Designing a minibinder against MazG nucleotide pyrophosphohydrolase

The target is bacterial MazG nucleotide pyrophosphohydrolase.

Target sequence: MKLSEIGQRILKQAEDKGWGHTKESLNVAEKTMLIATEITELREATTTVVSSPKDTIESETADILMRTLHLGTAWGIDFDSEEIFTSRFKDHAIKSITDDDYLYLYSLVTSAYDQYRHKEIDNFKMSLKIIALEVNYLAQDLDMDIATACLNKISINESRVWDKEKLNGNYYKGSQS

Starting binder: SRKLRKMKEKLQKKERDLLEQFLKLAREIEDFDSDDDDAFEKAAEKISKLREEYMEYLEEKAEYLEKVRRERRRER

This is the structural model for those sequences.
Amino acid sequence: MKLSEIGQRILKQAEDKGWGHTKESLNVAEKTMLIATEITELREATTTVVSSPKDTIESETADILMRTLHLGTAWGIDFDSEEIFTSRFKDHAIKSITDDDYLYLYSLVTSAYDQYRHKEIDNFKMSLKIIALEVNYLAQDLDMDIATACLNKISINESRVWDKEKLNGNYYKGSQS
Amino acid sequence: SRKLRKMKEKLQKKERDLLEQFLKLAREIEDFDSDDDDAFEKAAEKISKLREEYMEYLEEKAEYLEKVRRERRRER
């Protein structure tokens, strides 16, 4: 499944559930900082003394991707068009995620927000796209089925009963169903 | 060489310090109320300062790697 299709499913579910689904309804500072929290969750899953199960690592990786797709799709990013940039993960067949890799991922989030706050909107959108592309390439290096992981999370969220006021558009922090 | 080893150790310390700062910030964000826009904005300002430190780290790392490459050519 293409990244754009996943992003559109996220937005449609958000709209149907009354969550944030437009660029005007999504707080950029909040949403970019929440991408950083998902990177931290992935690091914690991969650096414990007893490594977390593969399904857990796939779920944390999917959270990074889905938060990025949610914000980026609302901003009209075309995630399926190719970009020319020096990718850290594309076709590098890495077998594990190092602390230097995590610093790189954090740096992409910092770049996205920095461009946004300086009103460099095209660069902000490009930075978000690069996050999504790099996370997708990282998943491919690690032999993850990231599309299925994302679809499973969408399905779980569809079955939940949500309090719109309490959630305030926080798609990924929902209570247990 | 001893000089290159010292540079490597300095870079490893900067890497750890930067990563710990990002981890600490992310854990603080997890405790925010979802409607506390001020808290998220202040966190985003902190991350901008960390970006500057990361860019400095990358410059130092590139310098170190170039010196390692030069040393390997001499040892041929």
């Amino acid at each position: 499944m293409k990244l754009s299709e996943i992003g559109q499913r996220i937005l449609k579910q958000a709209e149907d559930k009354g969550w944030g689904h437009t660029k005007e309804s999504l707080n950029v500072a909040e949403k970019t900082m929440l991408i950083a929290t998902e990177i931290t969750e992935l690091r914690e899953a991969t650096t414990t003394v007893v490594s977390s199960p593969k399904d857990t690592i796939e779920s944390e990786t999917a959270d990074i991707l889905m938060r990025t797709l949610h914000l980026g799709t609302a901003w009209g990013i075309d995630f399926d068009s190719e970009e020319i940039f020096t990718s850290r993960f594309k076709d590098h067949a890495i077998k594990s995620i190092t602390d230097d890799d995590y610093l790189y991922l954090y740096s992409l989030v910092t770049s996205a927000y920095d461009q946004y706050r300086h009103k460099e909107i095209d660069n902000f959108k490009m930075s978000l796209k690069i996050i999504a592309l790099e996370v997708n390439y990282l998943a491919q290096d690690l032999d993850m089925d990231i599309a299925t992981a994302c679809l499973n999370k969408i399905s779980i969220n569809e079955s939940r009963v949500w309090d719109k006021e309490k959630l305030n558009g926080n798609y990924y922090k929902g209570s247990q169903s | 060489s001893r000089k290159l080893r010292k540079m490597k150790e300095k870079l490893q310390k900067k890497e750890r310090d930067l990563l710990e700062q990002f981890l600490k910030l992310a854990r603080e964000i997890e405790d925010f109320d979802s409607d506390d826009d001020d808290a998220f904005e202040k966190a985003a300002e902190k991350i901008s300062k960390l970006r500057e430190e990361y860019m400095e780290y990358l410059e130092e790392k590139a310098e170190y790697l170039e010196k390692v490459r030069r040393e390997r050519r001499r040892e041929r």

All structures and outcomes here are model-based predictions, untested by experiment.

1. The first trial makes the binder changes E15R+F40H+E41K. E15 touches target L103 beside the like-charged D100, F40 rests on target E30 and L34, and E41 grazes target A29 and Y113. Predicted affinity is compromised, so the starting binder remains the parent sequence, the best design so far. R15 forms a salt bridge with D100, but H40 loses L34 and K41 finds no steady partner. These losses may outweigh the bridge.

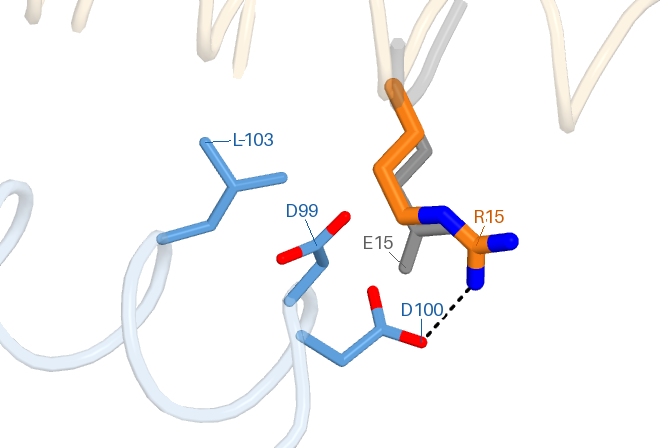
E15R beside target D99, D100 and L103, with the old side chain gray, the new one orange and target residues blue. In every panel, a dashed line is a polar contact in that particular model; some don't hold up in repeat predictions, and the text doesn't count them.

2. In E15A+L18M+K61L, E15 and K61 both border target D100, the lysine forming a salt bridge, while L18 skims target L103. The variant is predicted to bind about as well, and the parent sequence stays. M18 settles against L103, while A15 and L61 largely withdraw. Removing a repulsion and an attraction together may roughly cancel.

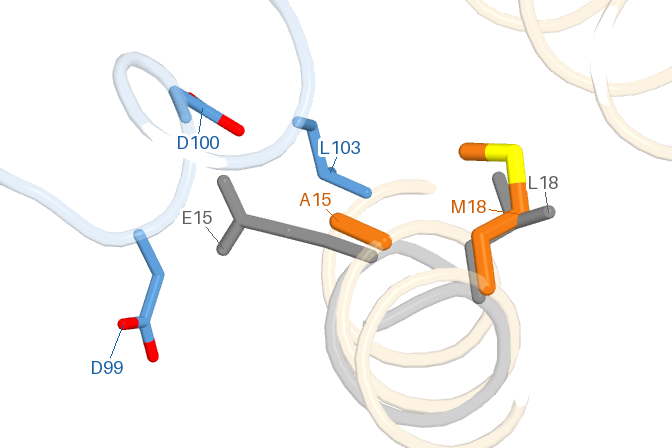
E15A+L18M near target D99, D100 and L103.

3. L19R replaces a helix 1 leucine nestled among target R43, D99, L103 and Y106. Compared with the parent sequence, it is computed to be far worse and is dropped. No reliable binding geometry emerges. A long, charged side chain probably suits this partly hydrophobic site poorly, especially beside R43.

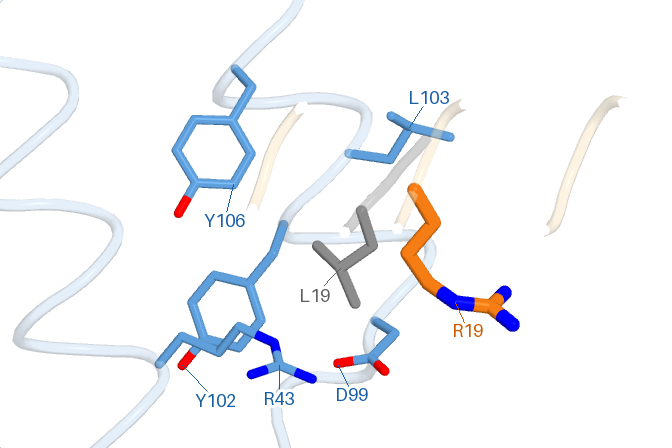
L19R among target R43, D99, Y102, L103 and Y106.

4. F22Y+I29N+Y54W alters three packing residues: F22 lies against target L103, Y106 and T110, I29 against M33 and T37, and Y54 against L103 and S107. The prediction is a large regression from the parent sequence. The binder cannot be placed with confidence. Added polarity or bulk may disrupt packing, but no single change can be blamed.

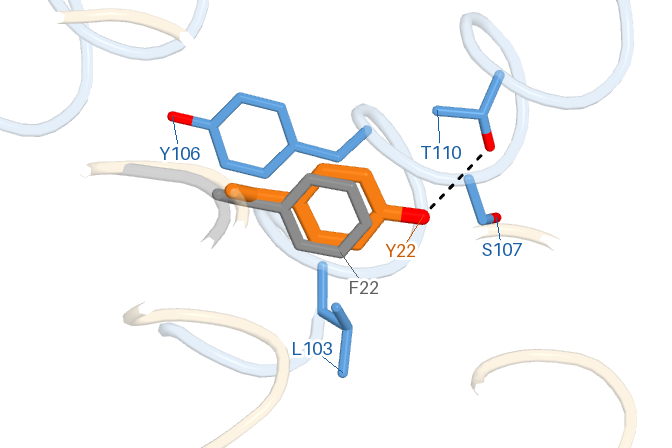
F22Y with target L103, Y106, S107 and T110.

5. A44G removes a helix 2 methyl group touching target M33 and Y113. Predicted affinity improves, and this variant becomes the parent sequence. G44 hardly meets either residue, but binder F40 now reaches M33, binder S48 hydrogen-bonds to target D114, and binder D37 escapes the like-charged target E30. The smaller residue seems to let the helix seat more comfortably.

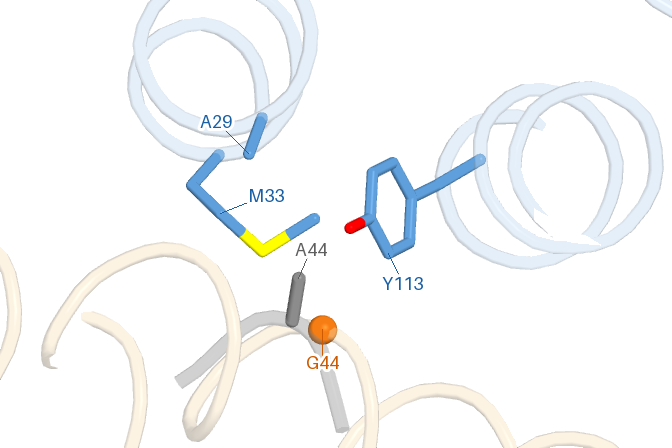
A44G near target A29, M33 and Y113.

6. L19Y+A26S+R27K changes the leucine between target R43 and L103, an alanine against target T37 and T40, and an arginine paired with target E44. The interface is predicted to bind far worse, and the changes are discarded. Y19 hydrogen-bonds to R43 but loses L103, S26 hydrogen-bonds to T40, and K27 keeps the salt bridge. The new polar bonds apparently cannot replace the original packing.

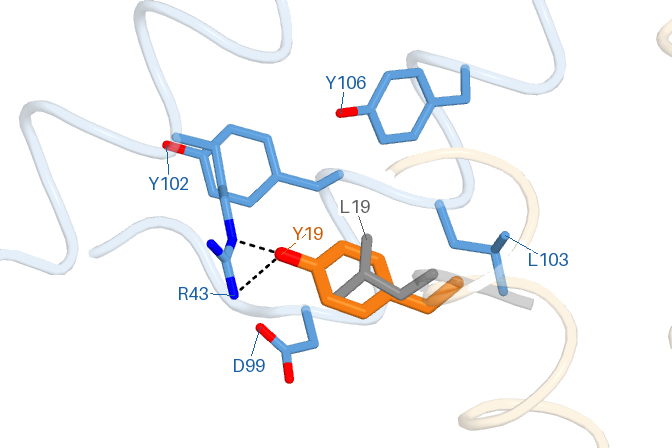
L19Y beside target R43, D99, Y102, L103 and Y106.

7. L19Y is now tried alone, replacing the leucine that touches target R43, D99, L103 and Y106. It is computed to be far worse than the parent sequence. Y19 again hydrogen-bonds to R43, while binder L23 loses contact with that arginine. The ring may be too bulky here, and could by itself explain trial 6.

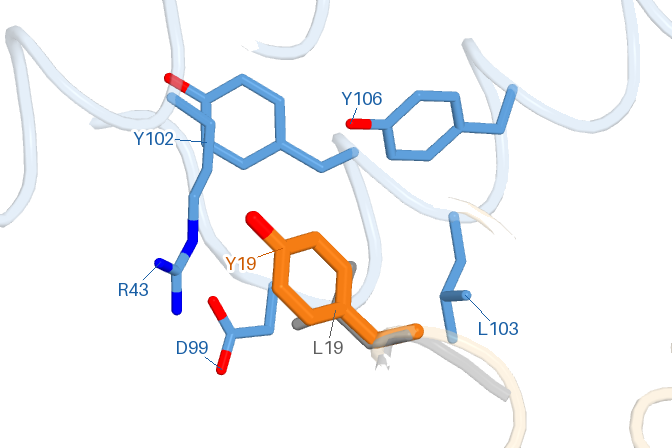
L19Y alone, with target R43, D99, Y102, L103 and Y106.

8. I29L rearranges a side chain lying against target M33 and T37. The modelled result is a large step back from the parent sequence. L29 retains only M33, the binder shifts, and binder A26 leaves target T37 and T40. Since the two isomers are similarly hydrophobic, isoleucine's branching pattern probably matters.

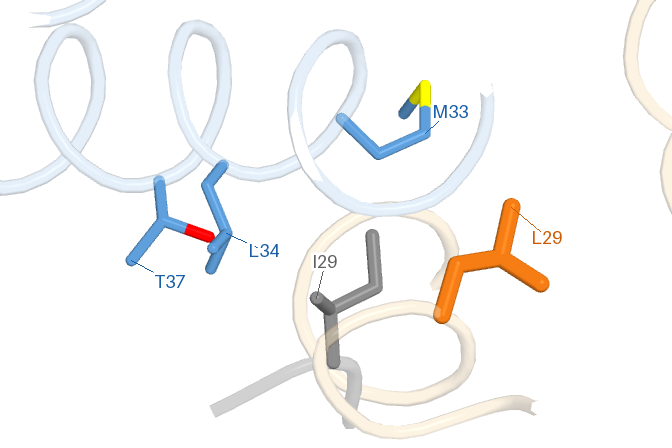
I29L near target M33, L34 and T37.

9. F40V+I47T shrinks two helix 2 residues: F40 covers target A29, E30 and M33, and I47 touches M33 and T110. Predicted affinity is severely compromised, and neither change is kept. V40 merely brushes target Y113, while T47 meets T110 and Y113. Both leave M33, suggesting that this methionine needs substantial nonpolar cover.

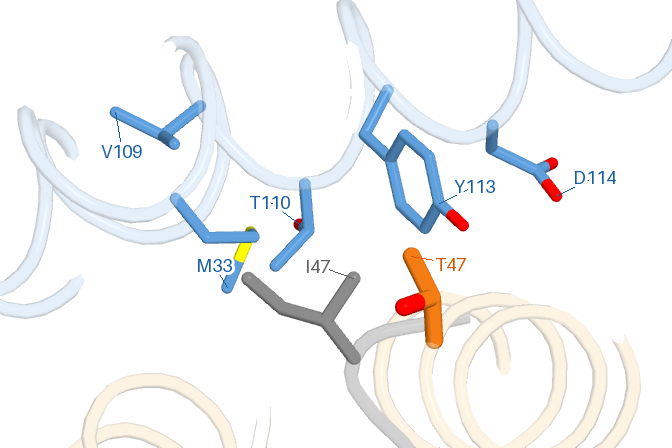
I47T among target M33, V109, T110, Y113 and D114.

10. L18Q+E41Q replaces binder L18, now resting on target L103, and binder E41, which scarcely reaches target A29 and Y113. The variant is predicted to bind far worse and is set aside. Q18 still touches L103, Q41 grazes target R117, and binder E15, A26 and A43 lose packing contacts. A polar amide may be a poor partner for L103, although the changes are not separated.

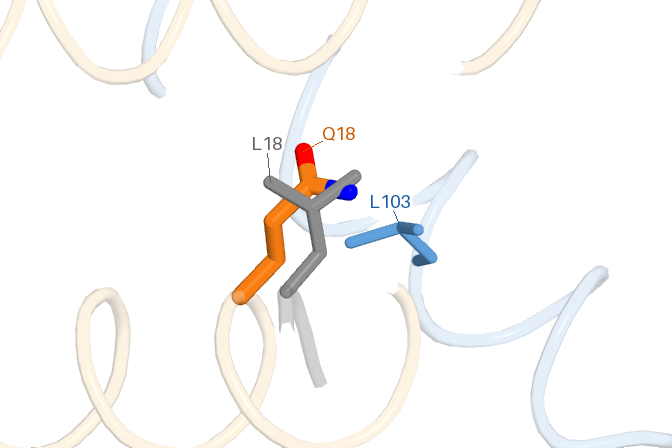
L18Q beside target L103.

11. Y54F+K61R alters the tyrosine against target L103 and S107 and the lysine paired with target D100. Relative to the parent sequence, the computed outcome is far worse. F54 keeps both contacts, and R61 keeps the bridge but approaches target R88, which may repel it.

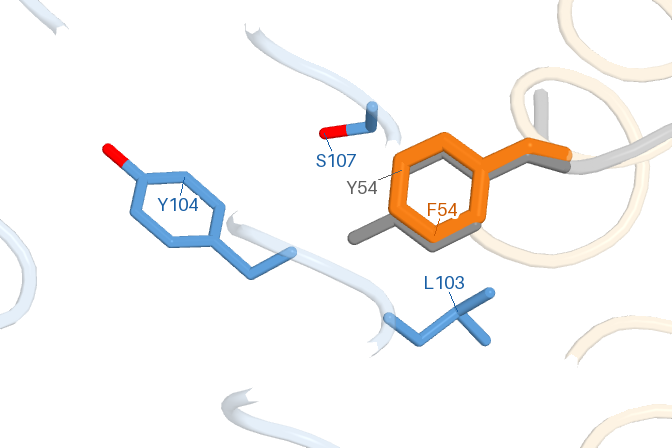
Y54F with target L103, Y104 and S107.

12. Y54F alone removes just the hydroxyl from the ring touching target L103 and S107. The prediction is a large regression from the parent sequence, so trial 11 needs no repulsion to explain it. F54 keeps the same partners, and the contacts do not account for the loss.

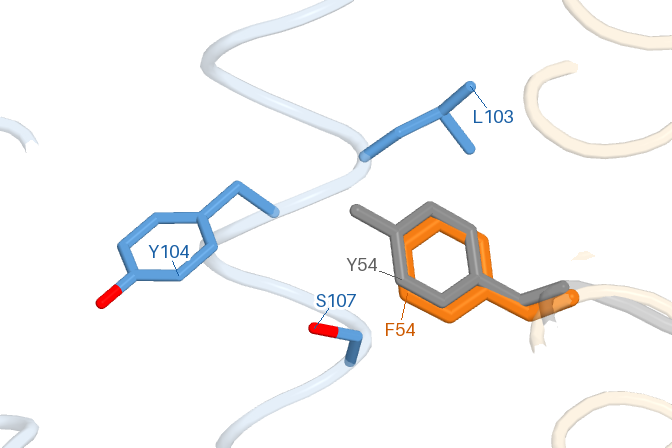
Y54F alone, near target L103, Y104 and S107.

13. In E15R+F40H+E45S, E15 sits by target D100 and L103, F40 covers target A29, E30 and M33, and E45 skims target R117. Predicted affinity improves, giving a new parent sequence. The binder shifts, R15 bridges to D100, H40 hydrogen-bonds to target Y113, and S45 has no lasting contact. Turning repulsion into attraction plausibly helps. However, E15R+F40H also appears in trial 1, so the benefit seems to depend on context: here G44 and S45 are present and binder E41 is retained.

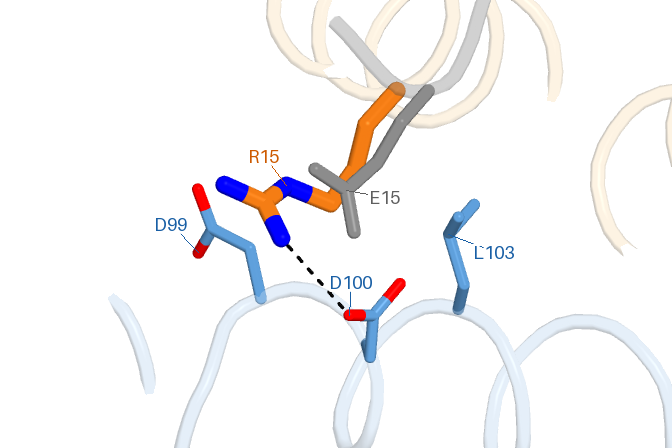
E15R against target D99, D100 and L103.

14. A26F+E41Y+K61N replaces an alanine now touching target M33 and two salt-bridging residues, binder E41 paired with target R117 and K61 with target D100. The interface is predicted to bind worse, and the parent sequence stands. F26 reaches target M33, A36, Y106 and T110, but both bridges vanish. The extra packing may not repay their loss.

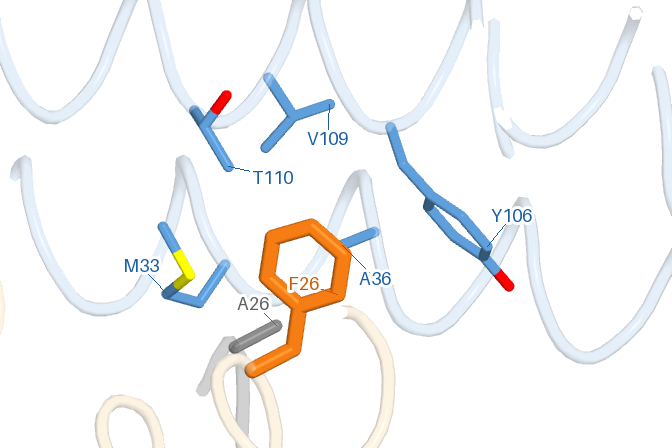
A26F among target M33, A36, Y106, V109 and T110.

15. L19Y is tried in the current parent sequence, where L19 touches target D99, Y102, L103 and Y106. It is computed to be worse and is not kept. Y19 retains those partners and hydrogen-bonds to R43 and D99, while binder H40 loses its packing against target Y113. More local contacts need not mean a better overall fit.

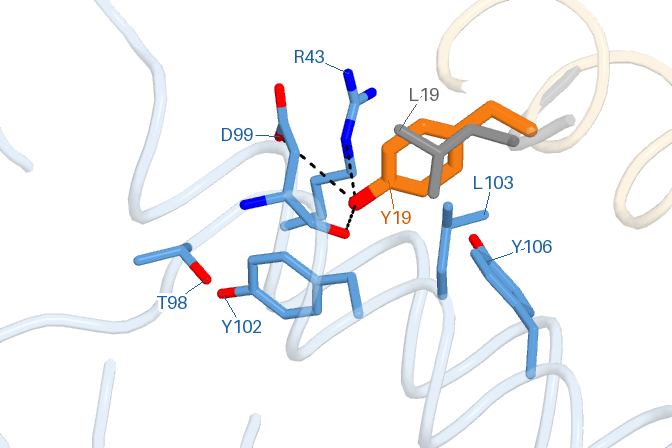
L19Y with target R43, T98, D99, Y102, L103 and Y106.

16. R15Y+H40F+Y54R replaces the arginine paired with target D100, the histidine bonded to target Y113, and the tyrosine against target L103 and S107. The model predicts a large regression from the parent sequence. No dependable complex is found. Giving up two polar interactions while placing a charge against L103 is a plausible cause.

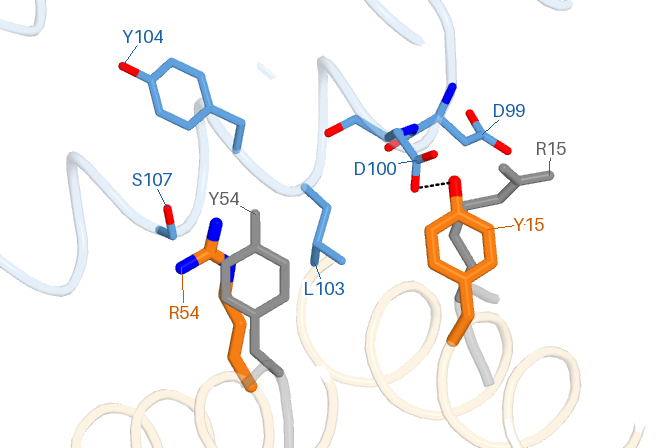
R15Y+Y54R near target D99, D100, L103, Y104 and S107.

17. E41D+Y54H shortens the binder acid paired with target R117 and swaps the ring lying on target L103 and S107. Predicted affinity is essentially unaltered, and the parent sequence is retained. D41 preserves the bridge, H54 keeps L103, and the binder's H40 backbone bonds to R117. Histidine, like tyrosine, is a ring with a polar group, which may explain its tolerance, though D41 could mask a cost.

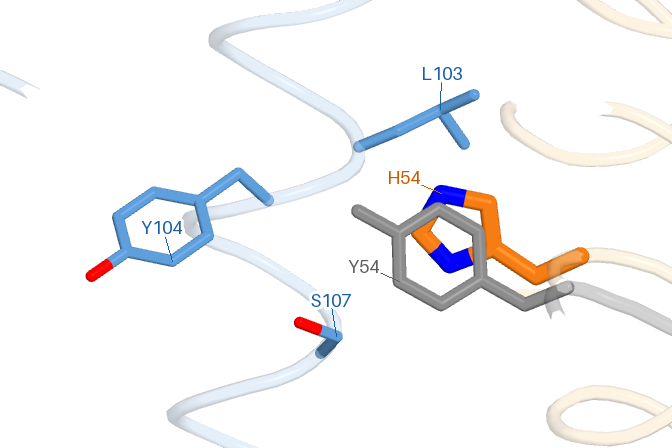
Y54H beside target L103, Y104 and S107.

18. In E30K+I47M, binder E30 touches target L34, and I47 lies against target T110, Y113 and D114. The variant is predicted to bind better and is kept. The binder shifts: K30 meets target T37 and bridges to target E41, M47 spans M33 and T110, and binder R27 regains target E44. Charge complementarity and methionine's flexible reach may both contribute.

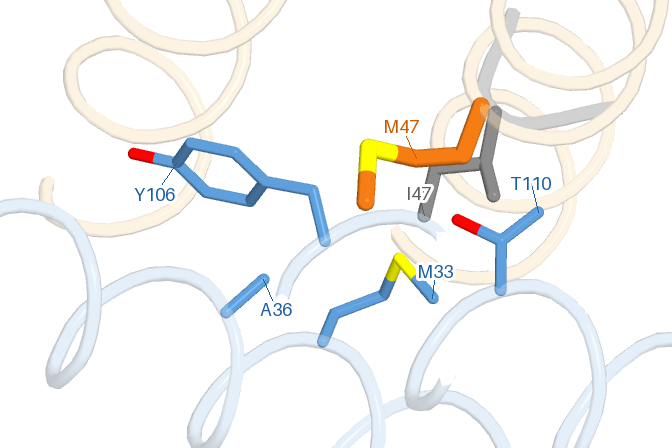
I47M with target M33, A36, Y106 and T110, the old binder laid onto the new pose.

The best design is that of trial 18, carrying E15R+E30K+F40H+A44G+E45S+I47M. It is predicted to be far better than the start, with a confidently modelled interface.

Final binder: SRKLRKMKEKLQKKRRDLLEQFLKLAREIKDFDSDDDDAHEKAGSKMSKLREEYMEYLEEKAEYLEKVRRERRRER

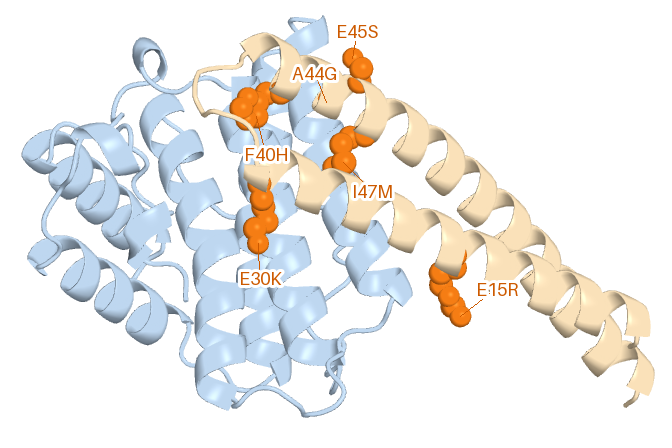
The final complex, with the target pale blue, the binder pale orange and side chains that differ from the start as orange spheres.

For this target, the predictions favor closely fitted packing at two sites. Binder L18, L19, F22 and Y54 surround target L103, with L19 and F22 also covering Y106. Binder I29, A43 and M47 cover target M33, while L23 and the small A26 meet T40. Glycine is favored over alanine at binder position 44, the only gain traced to a single change.

Around this packing, the predictions favor positive charges facing the target's acids: binder R15 and K61 at D100, R27 at E44, and K30 at E41. Polar binder residues complete the interface, with D37 bonding to target N27, S48 to D114 and R117, R51 to S107, and Y57 to D100. They disfavor arginine or tyrosine at binder position 19, leucine at 29 and phenylalanine at 54 and, less certainly, glutamine at 18 or shrinking 40 and 47 together. Even conservative changes can be costly, and new hydrogen bonds are no guarantee of a better predicted fit.